# Fitting a nanobody to RlpA

How can a binder grip a surface where exposed backbone, greasy side chains and charges of both signs lie close together? That is the problem posed by this largely loop-and-strand site on the probable endolytic peptidoglycan transglycosylase RlpA from Chitinophaga. Every structure and binding effect here comes from computation, not measurement.

Target: MLTGKAGREHTGDEVTVVVPEKKKETGARGVASYYADKFNGRLTANGEVFSNSKMTAAHNTLPLGTYVKVTNLRNGHSVIVRITDRLHRENTRIIDLTKAAARKLGFLTRGLTRVRVETI

Starting nanobody: EVQLVESGGGLVQPGGSLRLSCAASGRTFSILGIGWFRQAPGQEREFVALITWSDGRADYSDSAKGRFTISRDNAKNTVYLQMNSLKPEDTGVYFCAALNKETRGYDYWGQGTQVTVSS

Backbone model:
Amino acid sequence: MLTGKAGREHTGDEVTVVVPEKKKETGARGVASYYADKFNGRLTANGEVFSNSKMTAAHNTLPLGTYVKVTNLRNGHSVIVRITDRLHRENTRIIDLTKAAARKLGFLTRGLTRVRVETI
Amino acid sequence: EVQLVESGGGLVQPGGSLRLSCAASGRTFSILGIGWFRQAPGQEREFVALITWSDGRADYSDSAKGRFTISRDNAKNTVYLQMNSLKPEDTGVYFCAALNKETRGYDYWGQGTQVTVSS
Repeated sequence: MLTGKAGREHTGDEVTVVVPEKKKETGARGVASYYADKFNGRLTANGEVFSNSKMTAAHNTLPLGTYVKVTNLRNGHSVIVRITDRLHRENTRIIDLTKAAARKLGFLTRGLTRVRVETI
Repeated sequence: EVQLVESGGGLVQPGGSLRLSCAASGRTFSILGIGWFRQAPGQEREFVALITWSDGRADYSDSAKGRFTISRDNAKNTVYLQMNSLKPEDTGVYFCAALNKETRGYDYWGQGTQVTVSS
């Protein structure tokens, strides 16, 4: 009946679409800023030592340890940072970046930019 | 100001369980969450777990995932760390610490409770 179907199976039958695991990238948008240097050396929420020279960020709700791609919506540049810290829940910013990340995104002089944040 | 008092530490055999408690008092509305840290002799204090006040989200270190559970009793301002499948490497002083809403740092610490896992 069925069989030997190892090499021939795809014609004359319904197309079976293999549904992969449903992973949808969702990008939340908001305003990004960056840390002042006075935070260097402090413990972040996940207990790491903060440094503005690293590629890390604060985010209010994503799990600590999550990697995210942050895209500057003004210029299209992107970076990858690891979430290590939290910010105030009443804060209107979606993410605070290290200065290293803000420099690569191209908004260090402006201080703020609109971004999209996507988990990887 | 927030005061934190840990309890529940003790001696336990490998594979055993303990539940730690962290009682918070004072201006507890000023915190974003409570974390647990541990420190073995001669080593730096390391992160274990955090529970965030706003949504109850739990975050764990790699060494804690799957074995430890952090939870909260809002009515008592108490946070618990349930530690299962304990190993000798889990030995140390366990501290709870409160994440300050304004500074976004761990500004308040308890005195610690000793956990010893040995056969």

Numbering runs sequentially along each chain, not by an antibody scheme. Each design mutates the incumbent, the best nanobody so far, and is compared with it.

## Design 1

Q: In CDR3, binder R104 forms a salt bridge with target D96. What does R104→Y do?

A: It is predicted to be deleterious, and no reliable binding pose emerges. Tyrosine lacks the positive charge, so the lost ion pair is a likely cause. The starting nanobody remains the incumbent.

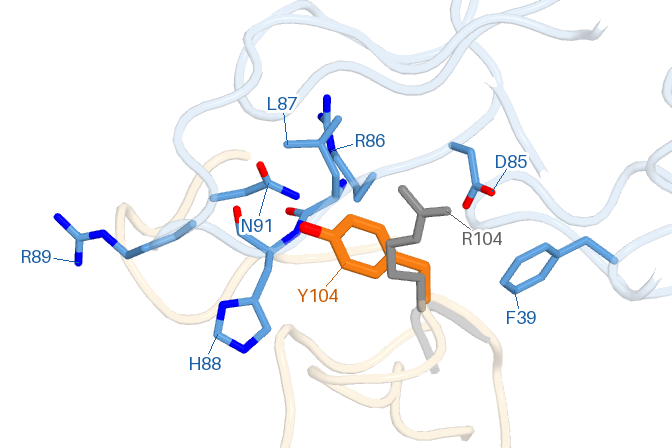
R104→Y overlaid on the incumbent's pose near target F39, R86 and H88, with the old side chain gray, the new one orange and target residues blue. Throughout, dashed lines are the polar contacts of just the one model drawn; the text counts only contacts that most of the models share.

## Design 2

Q: In CDR3, K101 rests on target H88, while Y106 lies against target T44 and A45 and hydrogen-bonds to the A45 backbone. How does K101→F + Y106→N fare?

A: Predicted affinity is lower, and placement is uncertain. Asparagine may be too short to replace tyrosine, but either mutation could be responsible. Neither is kept.

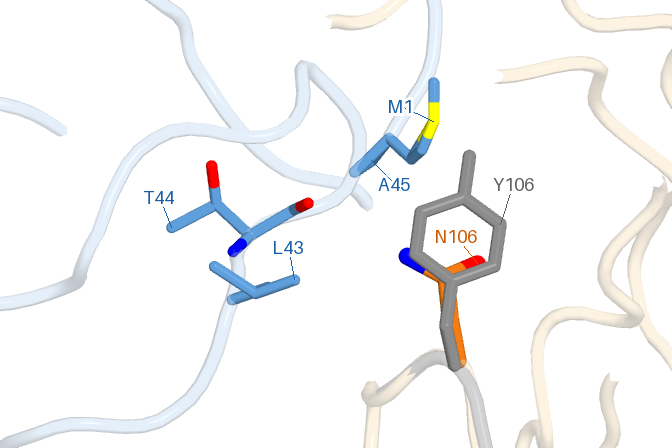
Y106→N beside target L43, T44 and A45.

## Design 3

Q: R57 in CDR2 touches target T61 and hydrogen-bonds to its backbone, close to the like-charged target R86. E102 in CDR3 grazes target H88. What follows from R57→T + E102→D?

A: The modelled interface deteriorates, with no dependable pose. Lost reach to T61 may outweigh any relief from repulsion, though the mutations cannot be separated. Both are dropped.

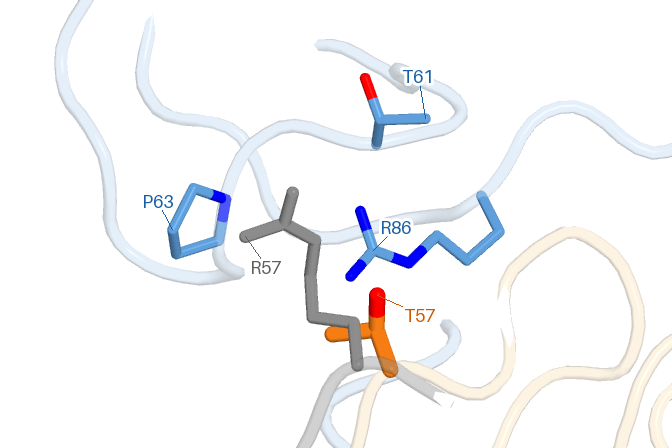
R57→T with target T61, P63 and R86.

## Design 4

Q: W53 in CDR2 has no persistent target contact, and E102 only brushes target H88. What about W53→L + E102→G?

A: The pair is predicted to be beneficial and becomes the incumbent. Neither new residue holds a steady contact, so contacts do not explain the gain. Glycine may let CDR3 bend more favorably.

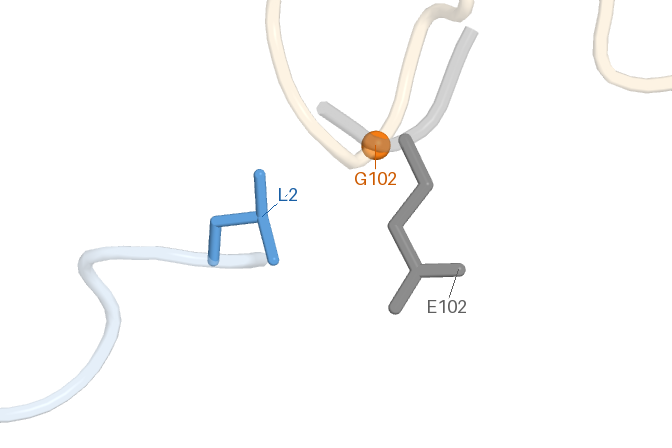
E102→G with target L2.

## Design 5

Q: Binder R104 now lies against target Y35 and F39 while pairing with D96. What is the effect of R104→G?

A: Predicted affinity is much lower, and the nanobody finds no convincing pose. Removing this side chain probably costs both aromatic packing and charge pairing. Arginine stays.

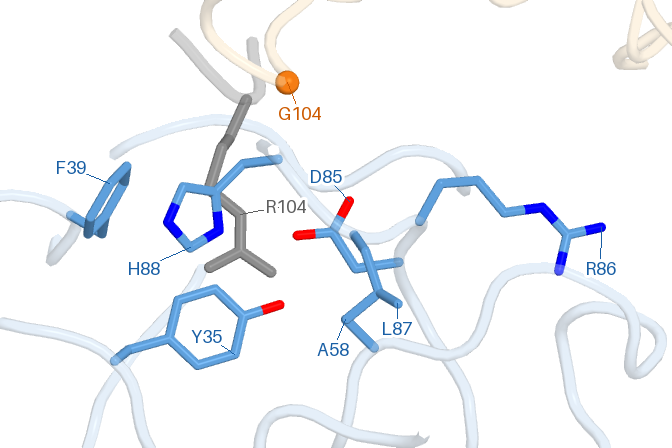
R104→G amid target Y35, F39, R86 and H88.

## Design 6

Q: In CDR3, L99 sits on target A45, and G102 has no lasting contact. How does L99→V + G102→A compare?

A: It is predicted to be highly damaging and is discarded. With no trustworthy pose, the cause is open: valine may fall short of A45, or alanine may restrict the loop.

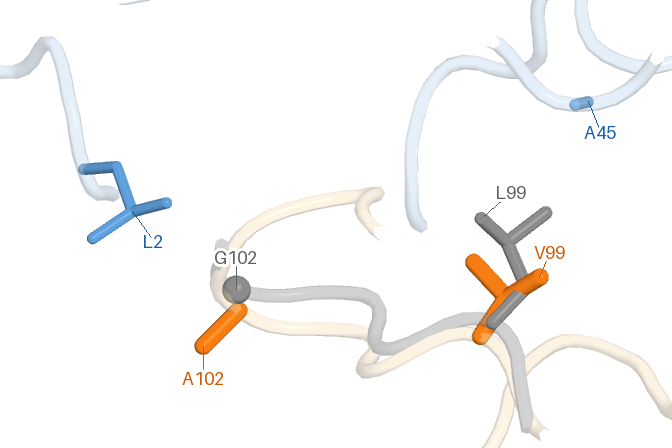
L99→V + G102→A overlaid on the incumbent's pose, with target L2 and A45.

## Design 7

Q: Binder L99 again starts out against target A45. What happens with L99→E?

A: The modelled interface deteriorates sharply, leaving no reliable pose. A negative charge seems to suit this spot poorly, perhaps because burying it is costly without a positive partner. Leucine is retained.

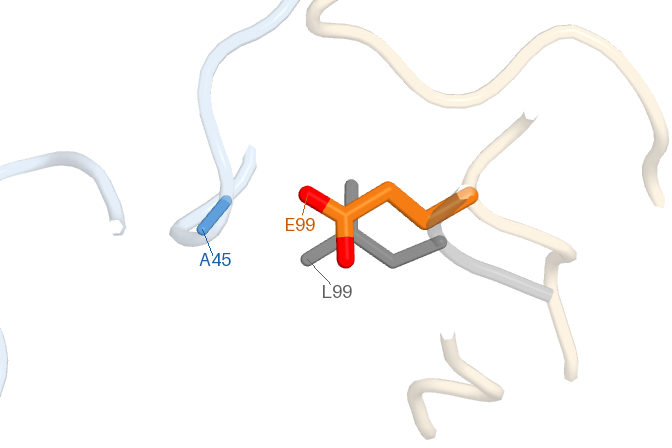
L99→E beside target A45.

## Design 8

Q: L32 in CDR1 touches target R86. D59 in CDR2 forms a salt bridge with that arginine, contacts target L64 and hydrogen-bonds to its backbone. What does L32→V + D59→L do?

A: It is predicted to be strongly deleterious, and the pose is unresolved. Leucine cannot reproduce aspartate's polar interactions, a plausible cause, although valine may contribute. The incumbent stands.

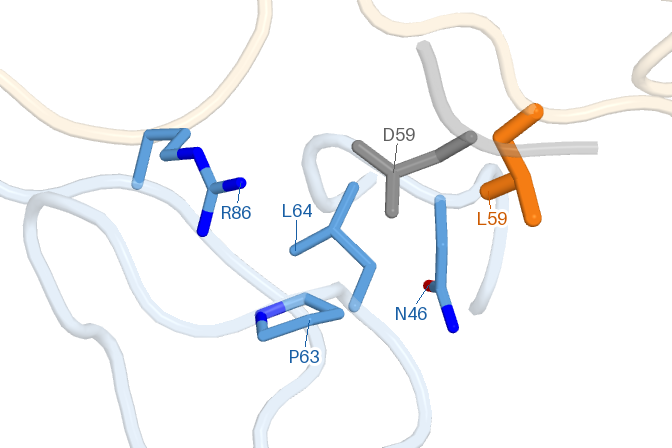
D59→L with target N46, P63, L64 and R86.

## Design 9

Q: Binder R104 engages target Y35, F39 and D96, while Y106 contacts target A45 and hydrogen-bonds to its backbone. What comes of R104→M + Y106→P?

A: Predicted affinity is far lower, with no credible placement. Methionine has no charge and proline no hydrogen-bond donor, so both anchors may suffer. Neither mutation is carried forward.

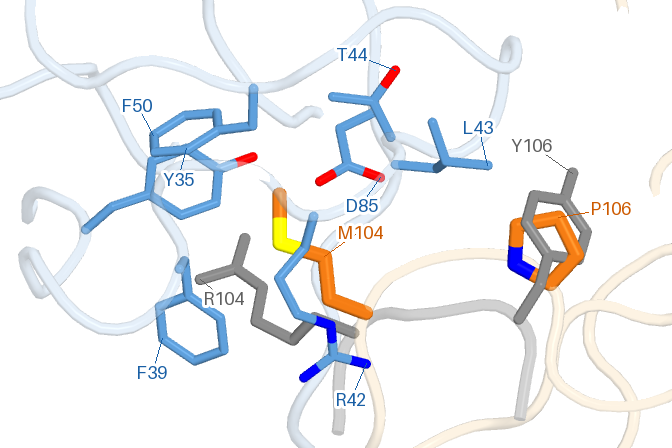
R104→M + Y106→P near target Y35, F39, L43 and T44.

## Design 10

Q: Binder Y106 both packs and hydrogen-bonds at target A45. How does Y106→L alone fare?

A: It is predicted to be very damaging, and no firm pose appears. Hydrophobic bulk evidently is not enough, suggesting that tyrosine's flat ring, its hydroxyl or both matter. Tyrosine stays.

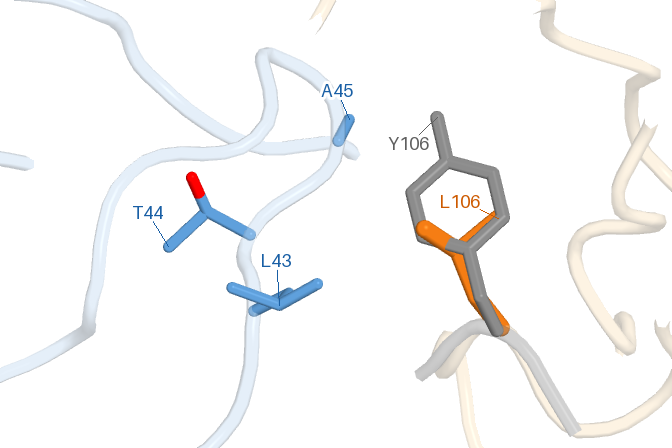
Y106→L overlaid on the incumbent's pose, with target L43, T44 and A45.

## Design 11

Q: Binder R57 touches target T61 and hydrogen-bonds to its backbone near target R86, while G102 makes no steady contact. What is the result of R57→I + G102→E?

A: The modelled interface deteriorates greatly, and its geometry is uncertain. Isoleucine's side chain cannot hydrogen-bond, and restoring glutamate may undo part of design 4's gain. Their shares are unknown, and both are rejected.

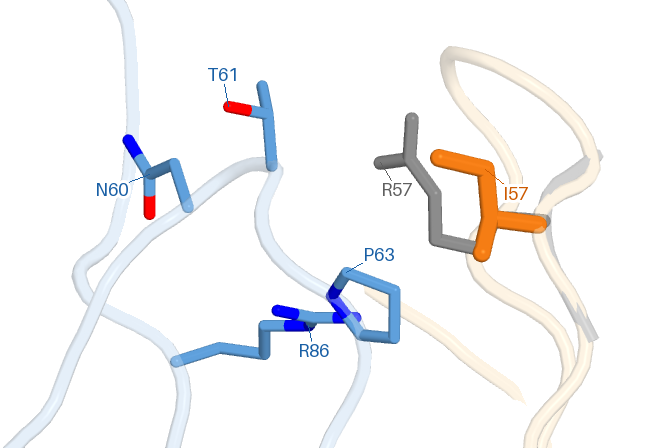
R57→I overlaid on the incumbent's pose, with target N60, T61, P63 and R86.

## Design 12

Q: L50 in CDR2 skims target A45 and L64, and binder Y106 hydrogen-bonds to the backbone of that alanine while lying against it. What about L50→V + Y106→W?

A: Predicted affinity is much lower, without a dependable pose. Tryptophan is aromatic but larger, with its donor placed differently, which may spoil the fit. Valine could also be at fault. The incumbent is unchanged.

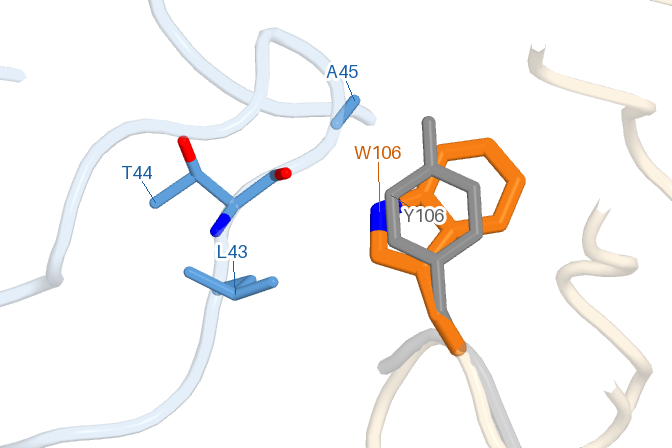
Y106→W overlaid on the incumbent's pose, with target L43, T44 and A45.

## Design 13

Q: Binder R104 pairs with target D96 beside Y35 and F39, and Y106 holds target A45. What does R104→K + Y106→H do?

A: Although conservative, the pair is predicted to be severely deleterious, yields no clear pose and is dropped. Lysine lacks arginine's flat guanidinium and histidine is shorter than tyrosine, so shape may matter at either position.

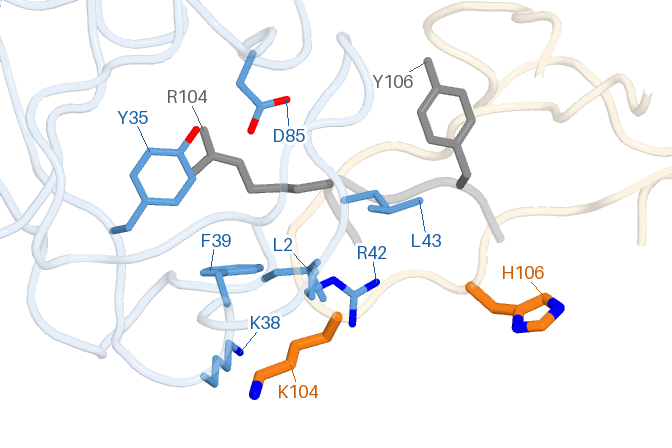
R104→K + Y106→H near target Y35, F39, R42 and L43.

## Design 14

Q: T52 in CDR2 makes only glancing contact with target R86. What is the effect of T52→M?

A: The modelled interface improves, and this design becomes the incumbent. Methionine now packs against R86. Its longer, flexible side chain probably fills space along the arginine that threonine leaves empty.

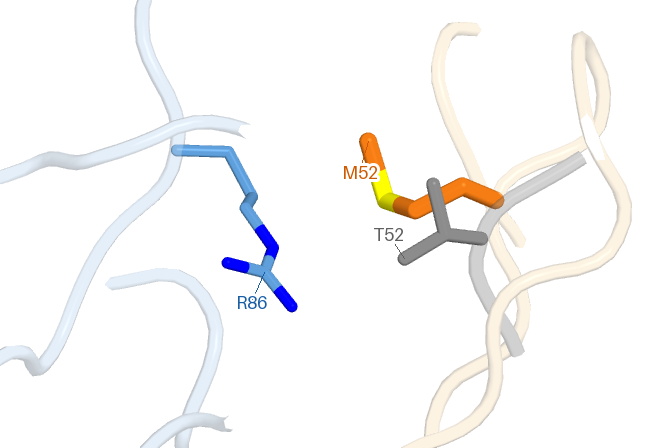
T52→M beside target R86.

## Design 15

Q: Binder L99 touches target A45. Binder R104 now contacts target Y35, F39 and H88, hydrogen-bonds to Y35, H88 and the R86 backbone, and pairs with D96. How does L99→I + R104→T compare?

A: Predicted affinity is lower, and the pose shifts. I99 touches target A45 and H88, and the backbones of binder G102 and T103 gain hydrogen bonds to H88. T104, however, keeps only F39, so the new contacts probably fail to replace arginine's network. Neither mutation is kept.

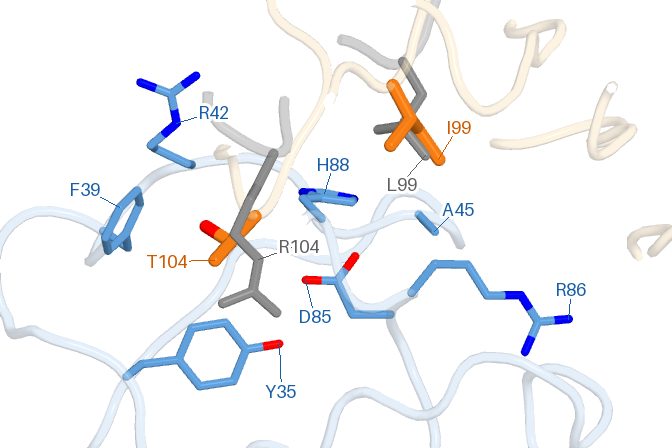
L99→I + R104→T with target Y35, F39, A45 and H88.

## Design 16

Q: In CDR1, L32 now just grazes target L87, while L99 in CDR3 rests on target A45. What follows from L32→Y + L99→K?

A: The pair is predicted to be advantageous and is adopted. Y32 packs against target H88. K99 keeps the A45 contact, hydrogen-bonds to the target L43 backbone and forms a salt bridge with target D85, which may also explain why glutamate fares poorly there.

Binder F47 gains contact with target L64, while binder D59 and R104 lose their hydrogen bonds to the backbones of target L64 and R86, respectively. Neither mutation can take sole credit.

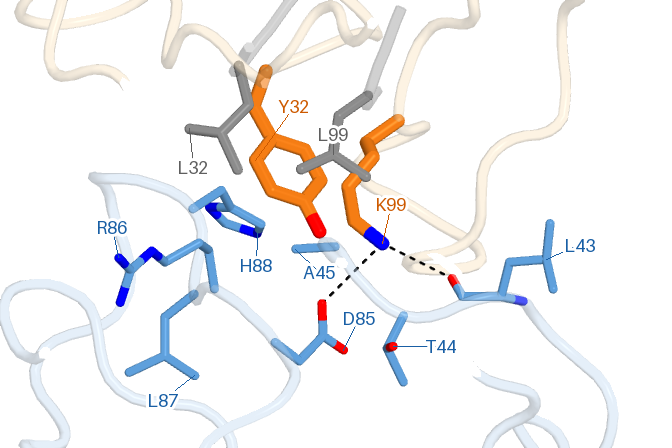
L32→Y + L99→K with target L43, A45, D85 and H88.

## What the target wants

The best design overall is design 16, carrying L32→Y + T52→M + W53→L + L99→K + E102→G. Its predicted affinity is far higher than the starting nanobody's, though the modelled interface is only moderately certain.

Final nanobody: EVQLVESGGGLVQPGGSLRLSCAASGRTFSIYGIGWFRQAPGQEREFVALIMLSDGRADYSDSAKGRFTISRDNAKNTVYLQMNSLKPEDTGVYFCAAKNKGTRGYDYWGQGTQVTVSS

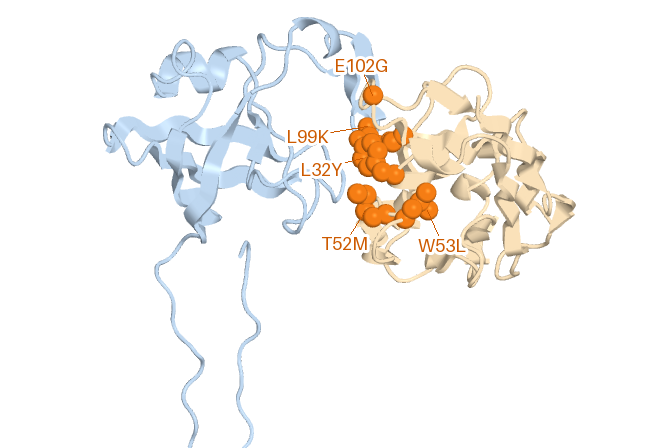
The final complex, with the target pale blue, the binder pale orange and side chains that differ from the start as orange spheres.

The predictions favor two CDR3 anchors: arginine at 104, against target Y35, F39 and D96, and tyrosine at 106, against target L43 and A45. They also favor methionine at 52 to pack along target R86.

Evidence from paired mutations is less direct. It supports lysine at 99 for target D85, tyrosine at 32 for target H88, aspartate at 59 for target R86, arginine at 57 to reach the target backbone around N60 and T61, and leucine at 53 with glycine at 102. In the final model, binder K101 also pairs with target E90, while framework F37, F47 and W109 supply nonpolar packing.

The predictions argue against an acid at 99, against trading hydrogen-bonding side chains at the interface for purely greasy ones, and against replacing R104 or Y106, even with close chemical relatives.